# Mutations in a minibinder against a dioxygenase LigA domain

The target was an extradiol ring-cleavage dioxygenase LigAB LigA subunit domain-containing protein from Pseudomonadota.

Target sequence: MSRRDLEKFLFRFDKEPDLQAAFAEAPEKAFAAFDLSEAEVAVLAARDVATLYEWGLHPLLIRNFAGTVGVRYVGEYRRRGLT

Starting minibinder, 77 residues: MSAKEILKRANYLFGKMDKEIEKAFKTYFEEGEAADKKAERLSEIFKKLQKIEIAVLSNGDTSLAAELEKIFEEFLQ

Predicted complex (target, then binder):
Amino acid sequence: MSRRDLEKFLFRFDKEPDLQAAFAEAPEKAFAAFDLSEAEVAVLAARDVATLYEWGLHPLLIRNFAGTVGVRYVGEYRRRGLT
Amino acid sequence: MSAKEILKRANYLFGKMDKEIEKAFKTYFEEGEAADKKAERLSEIFKKLQKIEIAVLSNGDTSLAAELEKIFEEFLQ
């Protein structure tokens, strides 16, 4: 349930400029319409793409998110020992 | 195959997969479990591409070129 909404958030985030803008202004505004756990909110707000990867989220969703929020996922995956 | 050529081919496949994965997730959220299995299959292929990309970018490691060629054939056929 929570994972499905996390995947839905990532999918919509890539396509919806209003959601991207809400996240950039204050991440909690972007999460209001989604049923996300405290852990999921914290990871998204921190732009913690390595944890998203460890959780098994679709890697394309993560890659698109990282690109939008300005995180280099290759570097983060290496730092966490995921490669 | 060179590191530059590996990255070029991987980037081409990422672009092709982006359209297919978008379709799969749209169907998954609207139509159900069958679309989810297609997204899972594409996820496995995507992960292989990411490992190849990371190996080249991190270490100049081109040892996975044969795996890239297999993915190219499987996906584009």

The site was mostly helical. At one end, target R4, E7, K8, F11 and K15 faced the binder's first helix. In the middle, target H58, on a loop, and P59, L60, L61 and R63 met the first and second helices. At the far end, target Y73, V74, R78 and T83 lay along the second helix.

All structures and binding outcomes here were computed, and none was measured. Each design was built on the best one so far, called the working design, and compared with it. Residues belong to the binder unless marked as the target's.

## E53Y+S58N

In the second helix, E53 hydrogen-bonded to target Y73, while S58 lay against target R78 and hydrogen-bonded to it. With E53Y+S58N, predicted engagement was reduced relative to the starting design, which was kept. The variant could not be placed reliably on the target, so neither mutation could be singled out as the cause.

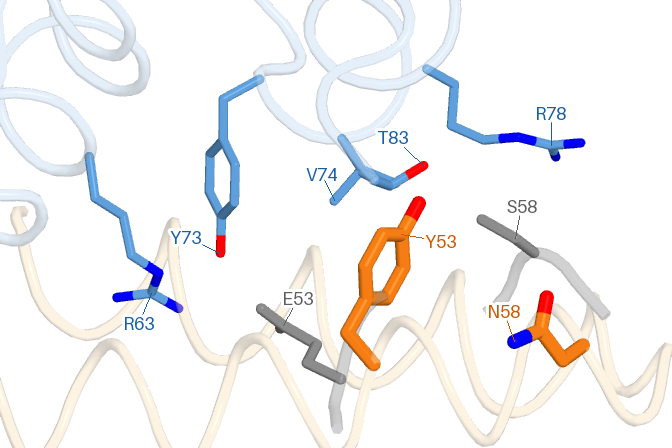
E53Y+S58N laid onto the earlier pose near target R63, Y73 and R78, with old side chains gray, new ones orange and target residues blue. Throughout, dashed lines are the polar contacts of just the one model drawn; the discussion ignores those that don't recur across predictions.

## F29Y+F46K

F29, in the first helix, rested on target E7, K8 and F11, and F46, in the second, covered target P59, L60 and R63. When F29Y+F46K was modeled, it appeared to impair binding and was set aside. Its pose was uncertain. Lysine would plausibly suit a nonpolar patch beside an arginine poorly, but its effect was not isolated.

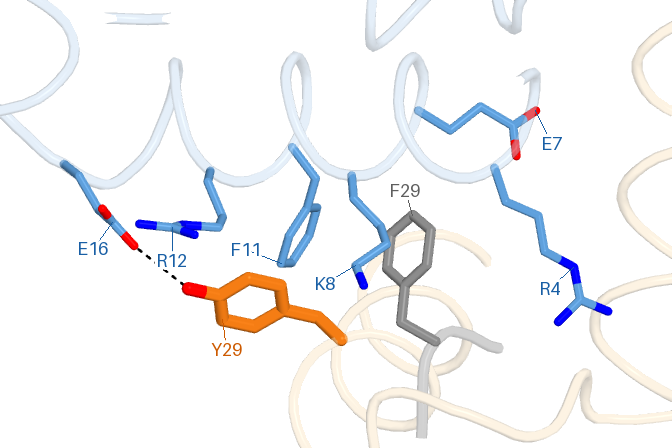
F29Y with target R4, E7, K8 and F11.

## F29S

F29S alone removed the ring that lay on target E7, K8 and F11. Binding held steady, per the model, and the starting design stayed. No dependable pose emerged, though the tie suggested that the ring contributed little in this background.

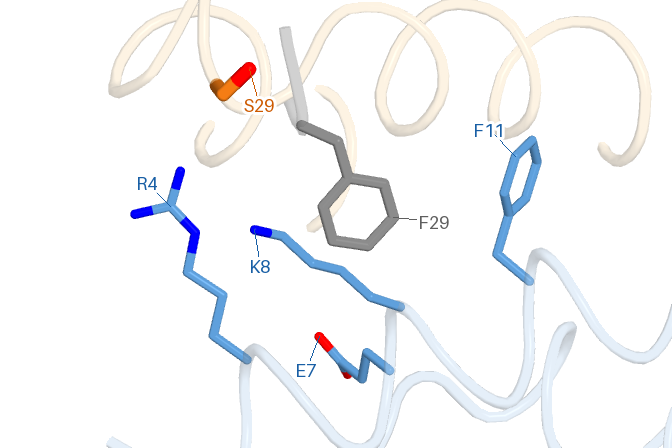
F29S with target R4, E7, K8 and F11.

## K26L

K26, in the first helix, only grazed target F11. Given K26L, the variant was expected to equal the working design in binding, and it was not adopted. Leucine settled against target F11, and S43 gained contact with target P59. The added nonpolar contact may have been too peripheral to matter.

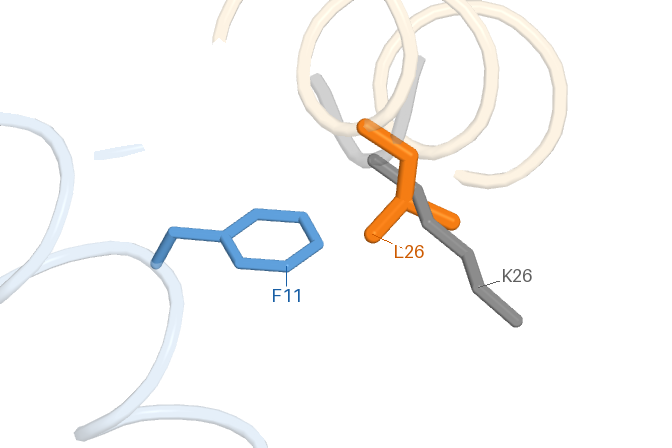
K26L beside target F11.

## F25M+Y28L

In the first helix, F25 touched target F11, H58 and L61, while Y28 leaned on target R4 and hydrogen-bonded to target R4 and E7. F25M+Y28L probably made no difference to binding, judging by the prediction, and was not carried forward. The pose was too uncertain to show what replaced the aromatic contacts.

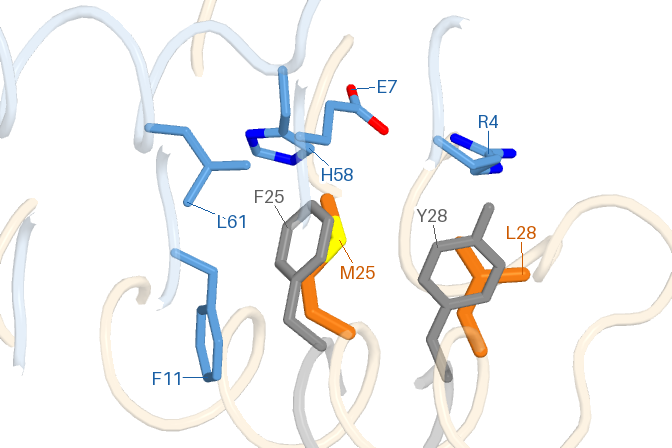
F25M+Y28L with target R4, E7, F11, H58 and L61.

## I21L+K26E

I21, in the first helix, sat against target H58 and L60, and K26 brushed target F11. I21L+K26E was predicted to be neutral for binding and was not kept.

L21 additionally reached target L61, whereas E26 made no lasting contact. D36 formed a salt bridge with target R4 and S43 met target P59, but F25 lost target H58, and Y28 and F29 lost their hydrogen bond and packing, respectively, with target E7. The gains and losses may have canceled.

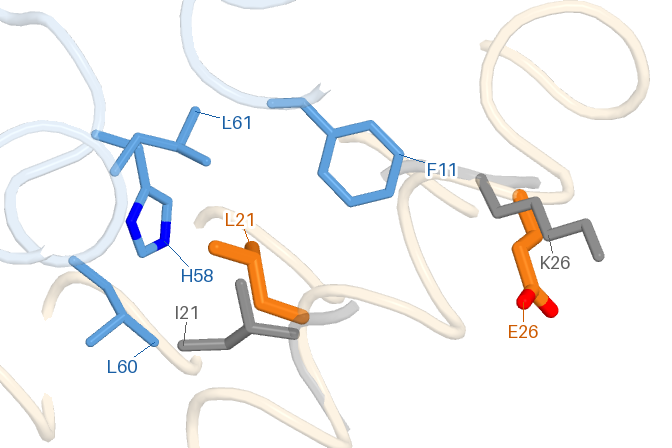
I21L+K26E with target F11, H58, L60 and L61.

## F25K+A39M

F25K+A39M replaced the ring touching target F11, H58 and L61, along with a second-helix alanine whose backbone hydrogen-bonded to target H58. Computed engagement was comparable to that of the working design, which stayed. Without a trustworthy pose, the tie was weak evidence that position 25 tolerated a charge.

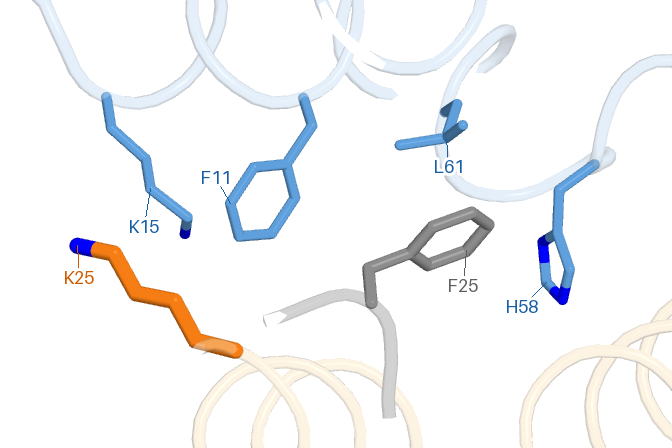
F25K laid onto the earlier pose, with target F11, K15, H58 and L61.

## Y28L+F29D

Y28 hydrogen-bonded to target R4 and E7, and F29 lay across target E7, K8 and F11. Modeled together, Y28L+F29D appeared to enhance binding greatly, and this became the working design.

L28 packed against target R4 and K8, and D29 formed a salt bridge with that lysine. F25 left target H58 and gained target R4 and K8, while D36 paired with target R4. Arginine and lysine have nonpolar stems and positive tips, so a leucine beside an acid may have suited them better than two aromatic rings. Y28L had brought no gain alongside F25M, and neither mutation was tested alone, so the credit belonged to the pair.

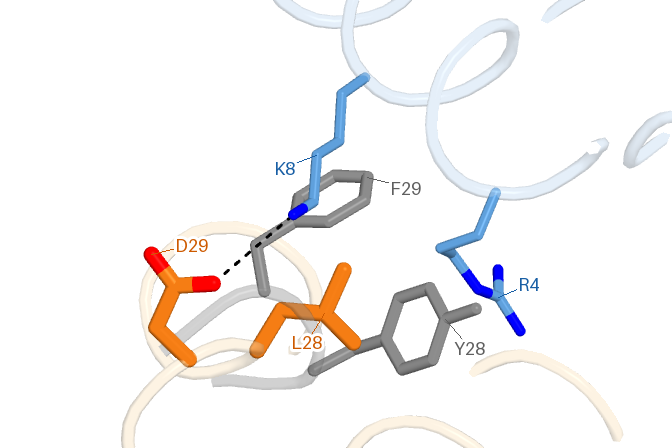
Y28L+F29D with target R4 and K8, the old binder laid onto the new pose.

## S58L

S58L was tried at the far end, where the serine now simply rested against target R78. Binding rose, per the model, and the mutation was carried forward. Leucine kept that contact and added target V74 and T83, probably covering nonpolar surface that serine was too short to reach.

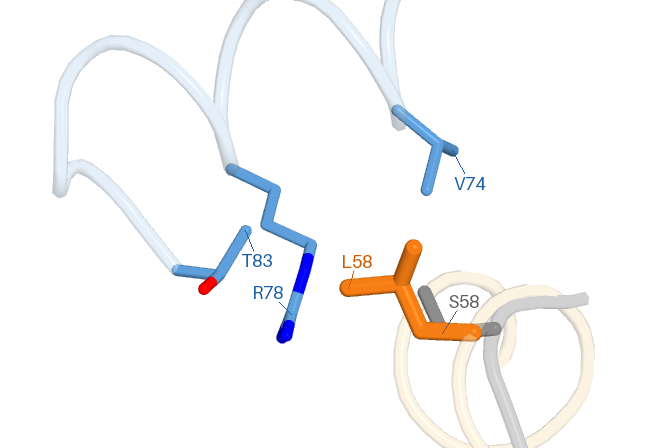
S58L with target V74, R78 and T83.

## D29M+I54Y

D29 paired with target K8, and I54, in the second helix, nestled among target Y73, V74 and T83. Given D29M+I54Y, the variant was expected to fall far short of the working design in binding, and it was dropped. No reliable pose was found. Methionine could not keep the salt bridge, and tyrosine may have been too bulky for its niche, but the two effects could not be separated.

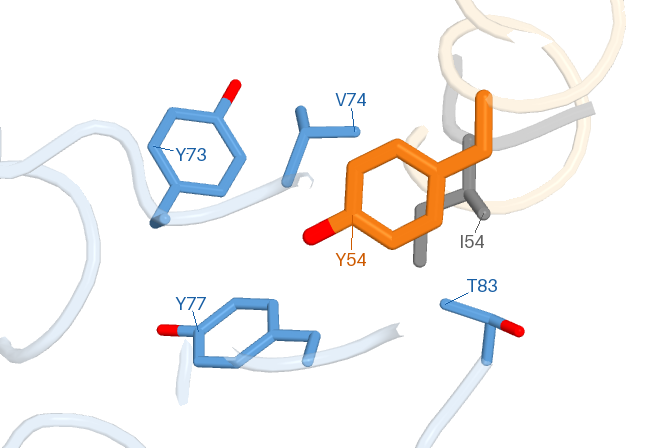
I54Y with target Y73, V74, Y77 and T83.

## I21L+A39I

I21 touched target H58 and L60, and A39 held target H58 through a backbone hydrogen bond. By the prediction, I21L+A39I probably improved binding, and both mutations entered the working design.

L21 again extended to target L61, while I39 kept the backbone bond and added packing against target R4. This extra burial apparently outweighed some costs: E40 came near the like-charged target E7, F25 lost target R4, and D29 lost its salt bridge to target K8. The earlier tie with I21L came with another partner and background, so it did not settle which mutation mattered.

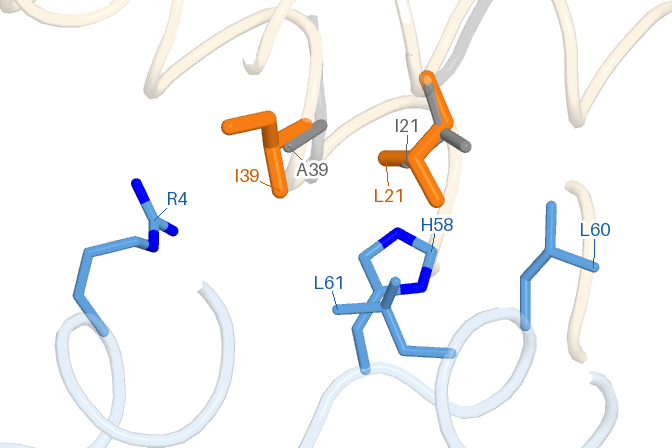
I21L+A39I with target R4, H58, L60 and L61.

## L58R

L58 lay against target V74, R78 and T83. L58R was computed to be strongly unfavorable for binding, so leucine stayed.

Arginine hydrogen-bonded to target T83 and still touched target R78, but brought the two positive charges close together. Positions 57 and 58 both lost target V74, and E53 no longer packed against target Y73. Repulsion and lost packing likely cost more than the hydrogen bonds returned.

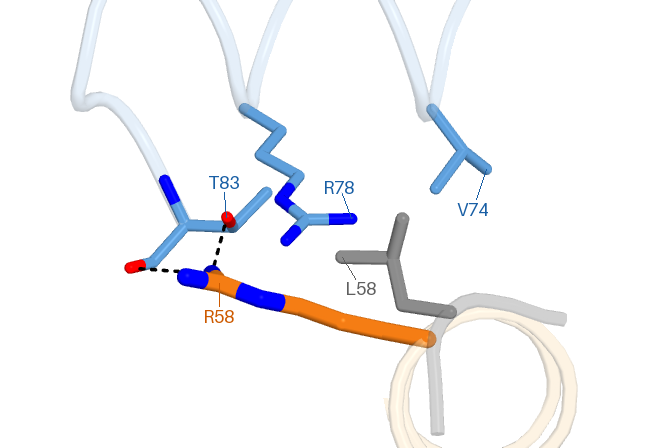
L58R with target V74, R78 and T83.

## L57K+L76R

L57, in the second helix, touched target V74, while L76, in the third, had no consistent target contact. L57K+L76R left predicted engagement comparable to that of the working design and was not adopted. K57 still reached target V74, presumably through its nonpolar stem, although it sat near the positive target R63. R76 remained out of contact.

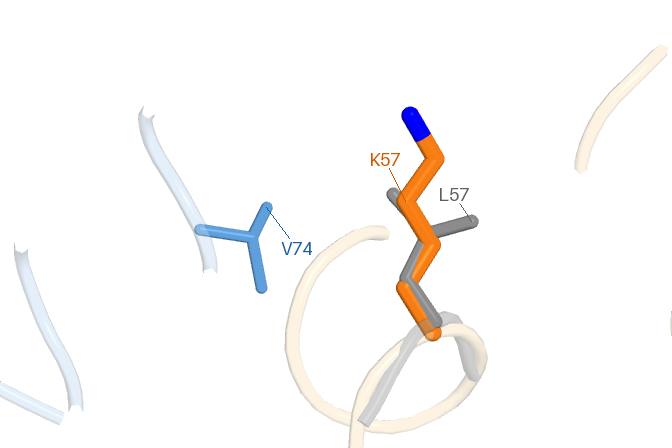
L57K beside target V74.

## L49A

L49 belonged to the second helix but made no stable contact with the target. In the model, L49A appeared to enhance binding, and it was carried forward. Alanine made no stable contact either, so the contacts did not explain the gain. A change in how the binder's own helices packed was one possibility.

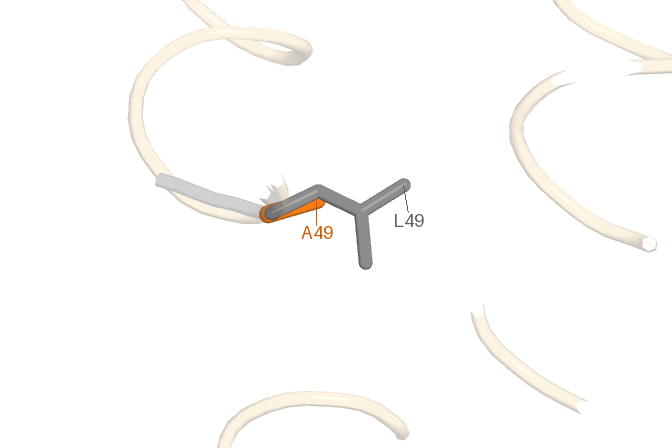
L49A, with no target residue close enough to be drawn.

## D36A+S43R

D36A+S43R was tried in the second helix, where D36 formed a salt bridge with target R4 and S43 met target H58 through packing and a backbone hydrogen bond. Modeled binding held steady, and the working design was unchanged.

A36 scarcely reached target R4. R43 preserved the serine's contacts and added a salt bridge to target E7, a hydrogen bond to the backbone of target G56 and packing against target P59. One salt bridge may have made up for the other.

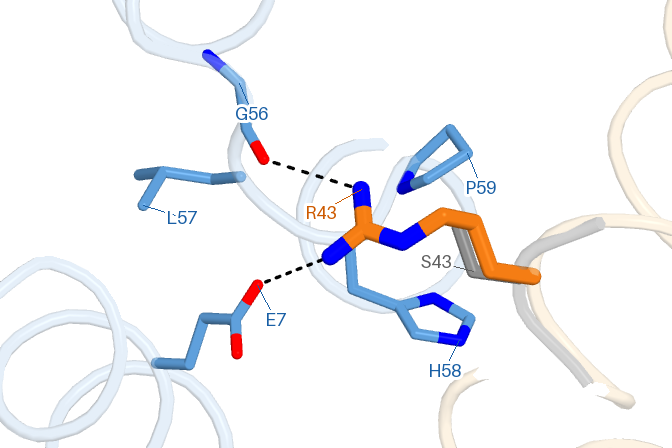
S43R with target E7, G56, H58 and P59.

## F46W

F46 covered target P59, L60 and R63 in the middle of the site. Given F46W, the variant was expected to bind far less well than the working design, and phenylalanine was retained.

Tryptophan touched the same residues, but target Y73 lost its hydrogen bond with Q50 and its packing with E53 and I54. The larger ring may have propped the second helix away from the target, disturbing contacts one and two turns along.

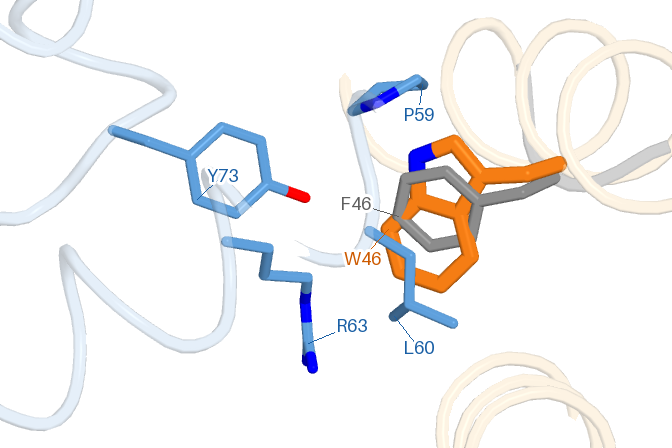
F46W with target P59, L60, R63 and Y73.

## I6L

I6, early in the first helix, had no persistent contact with the target. I6L probably made no difference to binding, according to the model, and was not kept. Leucine also stayed off the target, consistent with a conservative swap outside the interface.

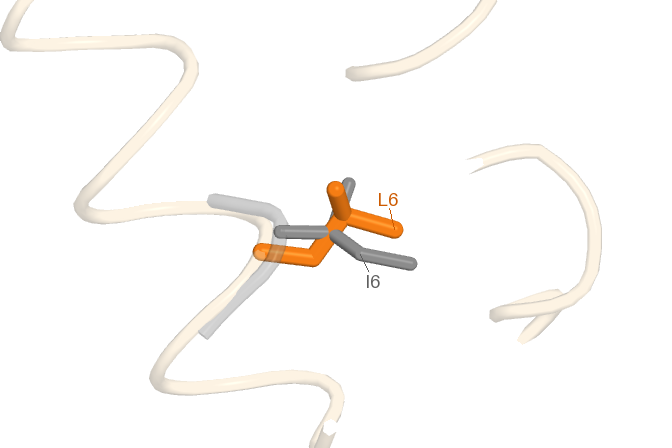
I6L, with no target residue near enough to be drawn.

## F25M+L58E

F25 now spanned target E7, K8, F11 and L61, and L58 touched target V74, R78 and T83. F25M+L58E was predicted to be unfavorable for binding and was set aside.

M25 retained only target K8 and F11. E58 kept target V74 and formed a salt bridge with target R78, but lost target T83. Elsewhere, K26 gained target F11 and E53 stopped packing against target Y73. Thinner packing at either mutated position may have outweighed the new charge pair.

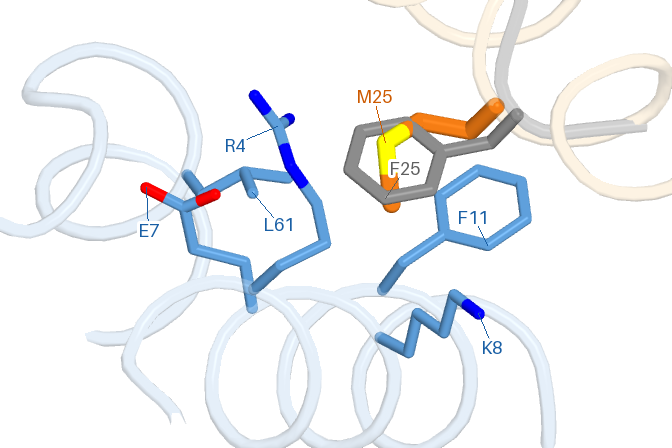
F25M with target E7, K8, F11 and L61.

## The final design

The best design overall carried I21L+Y28L+F29D+A39I+L49A+S58L. It was predicted to bind far better than the start, and its interface was modeled with confidence.

Final sequence: MSAKEILKRANYLFGKMDKELEKAFKTLDEEGEAADKKIERLSEIFKKAQKIEIAVLLNGDTSLAAELEKIFEEFLQ

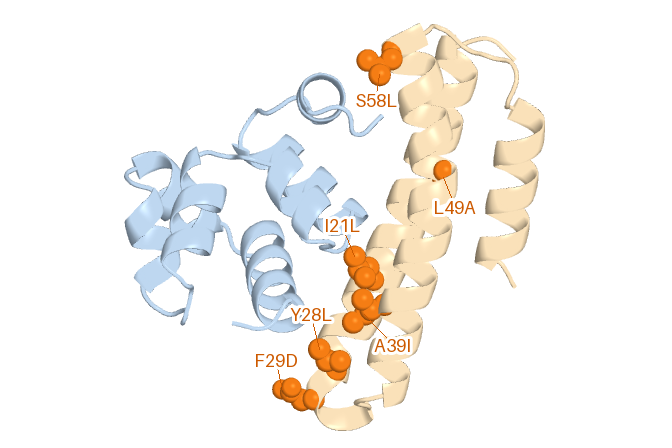
The whole final complex, with the target pale blue, the binder pale orange and side chains that differ from the start as orange spheres.

## What this target wants from a binder

In the middle of the site, the predictions favored closely fitted nonpolar side chains: L21 on target H58, L60 and L61, and F46 on target P59, L60 and R63. F25 linked this patch to target K8 and F11. Around them, the backbone at positions 39 and 43 hydrogen-bonded to target H58, and Q50 and E53 to target Y73. E53 also paired with target R63, and D18 and E22 with target K15, although none of these acids was tested alone.

Near target R4 and K8, the predictions favored aliphatic residues at 28 and 39 with acids nearby, though the D29 salt bridge itself did not persist. At the far end they favored aliphatic cover over target V74 from I54, L57 and L58, with the clearest evidence for leucine at 58. Alanine was preferred to leucine at 49 for no evident reason.

The predictions argued most directly against arginine at 58, beside target R78, and against enlarging F46 to tryptophan. Lysine at 46, tyrosine at 53 or 54, and asparagine or glutamate at 58 also looked worth avoiding, though each was tried only in a pair. New hydrogen bonds or salt bridges at 58 were not favored in designs that also gave up nonpolar packing.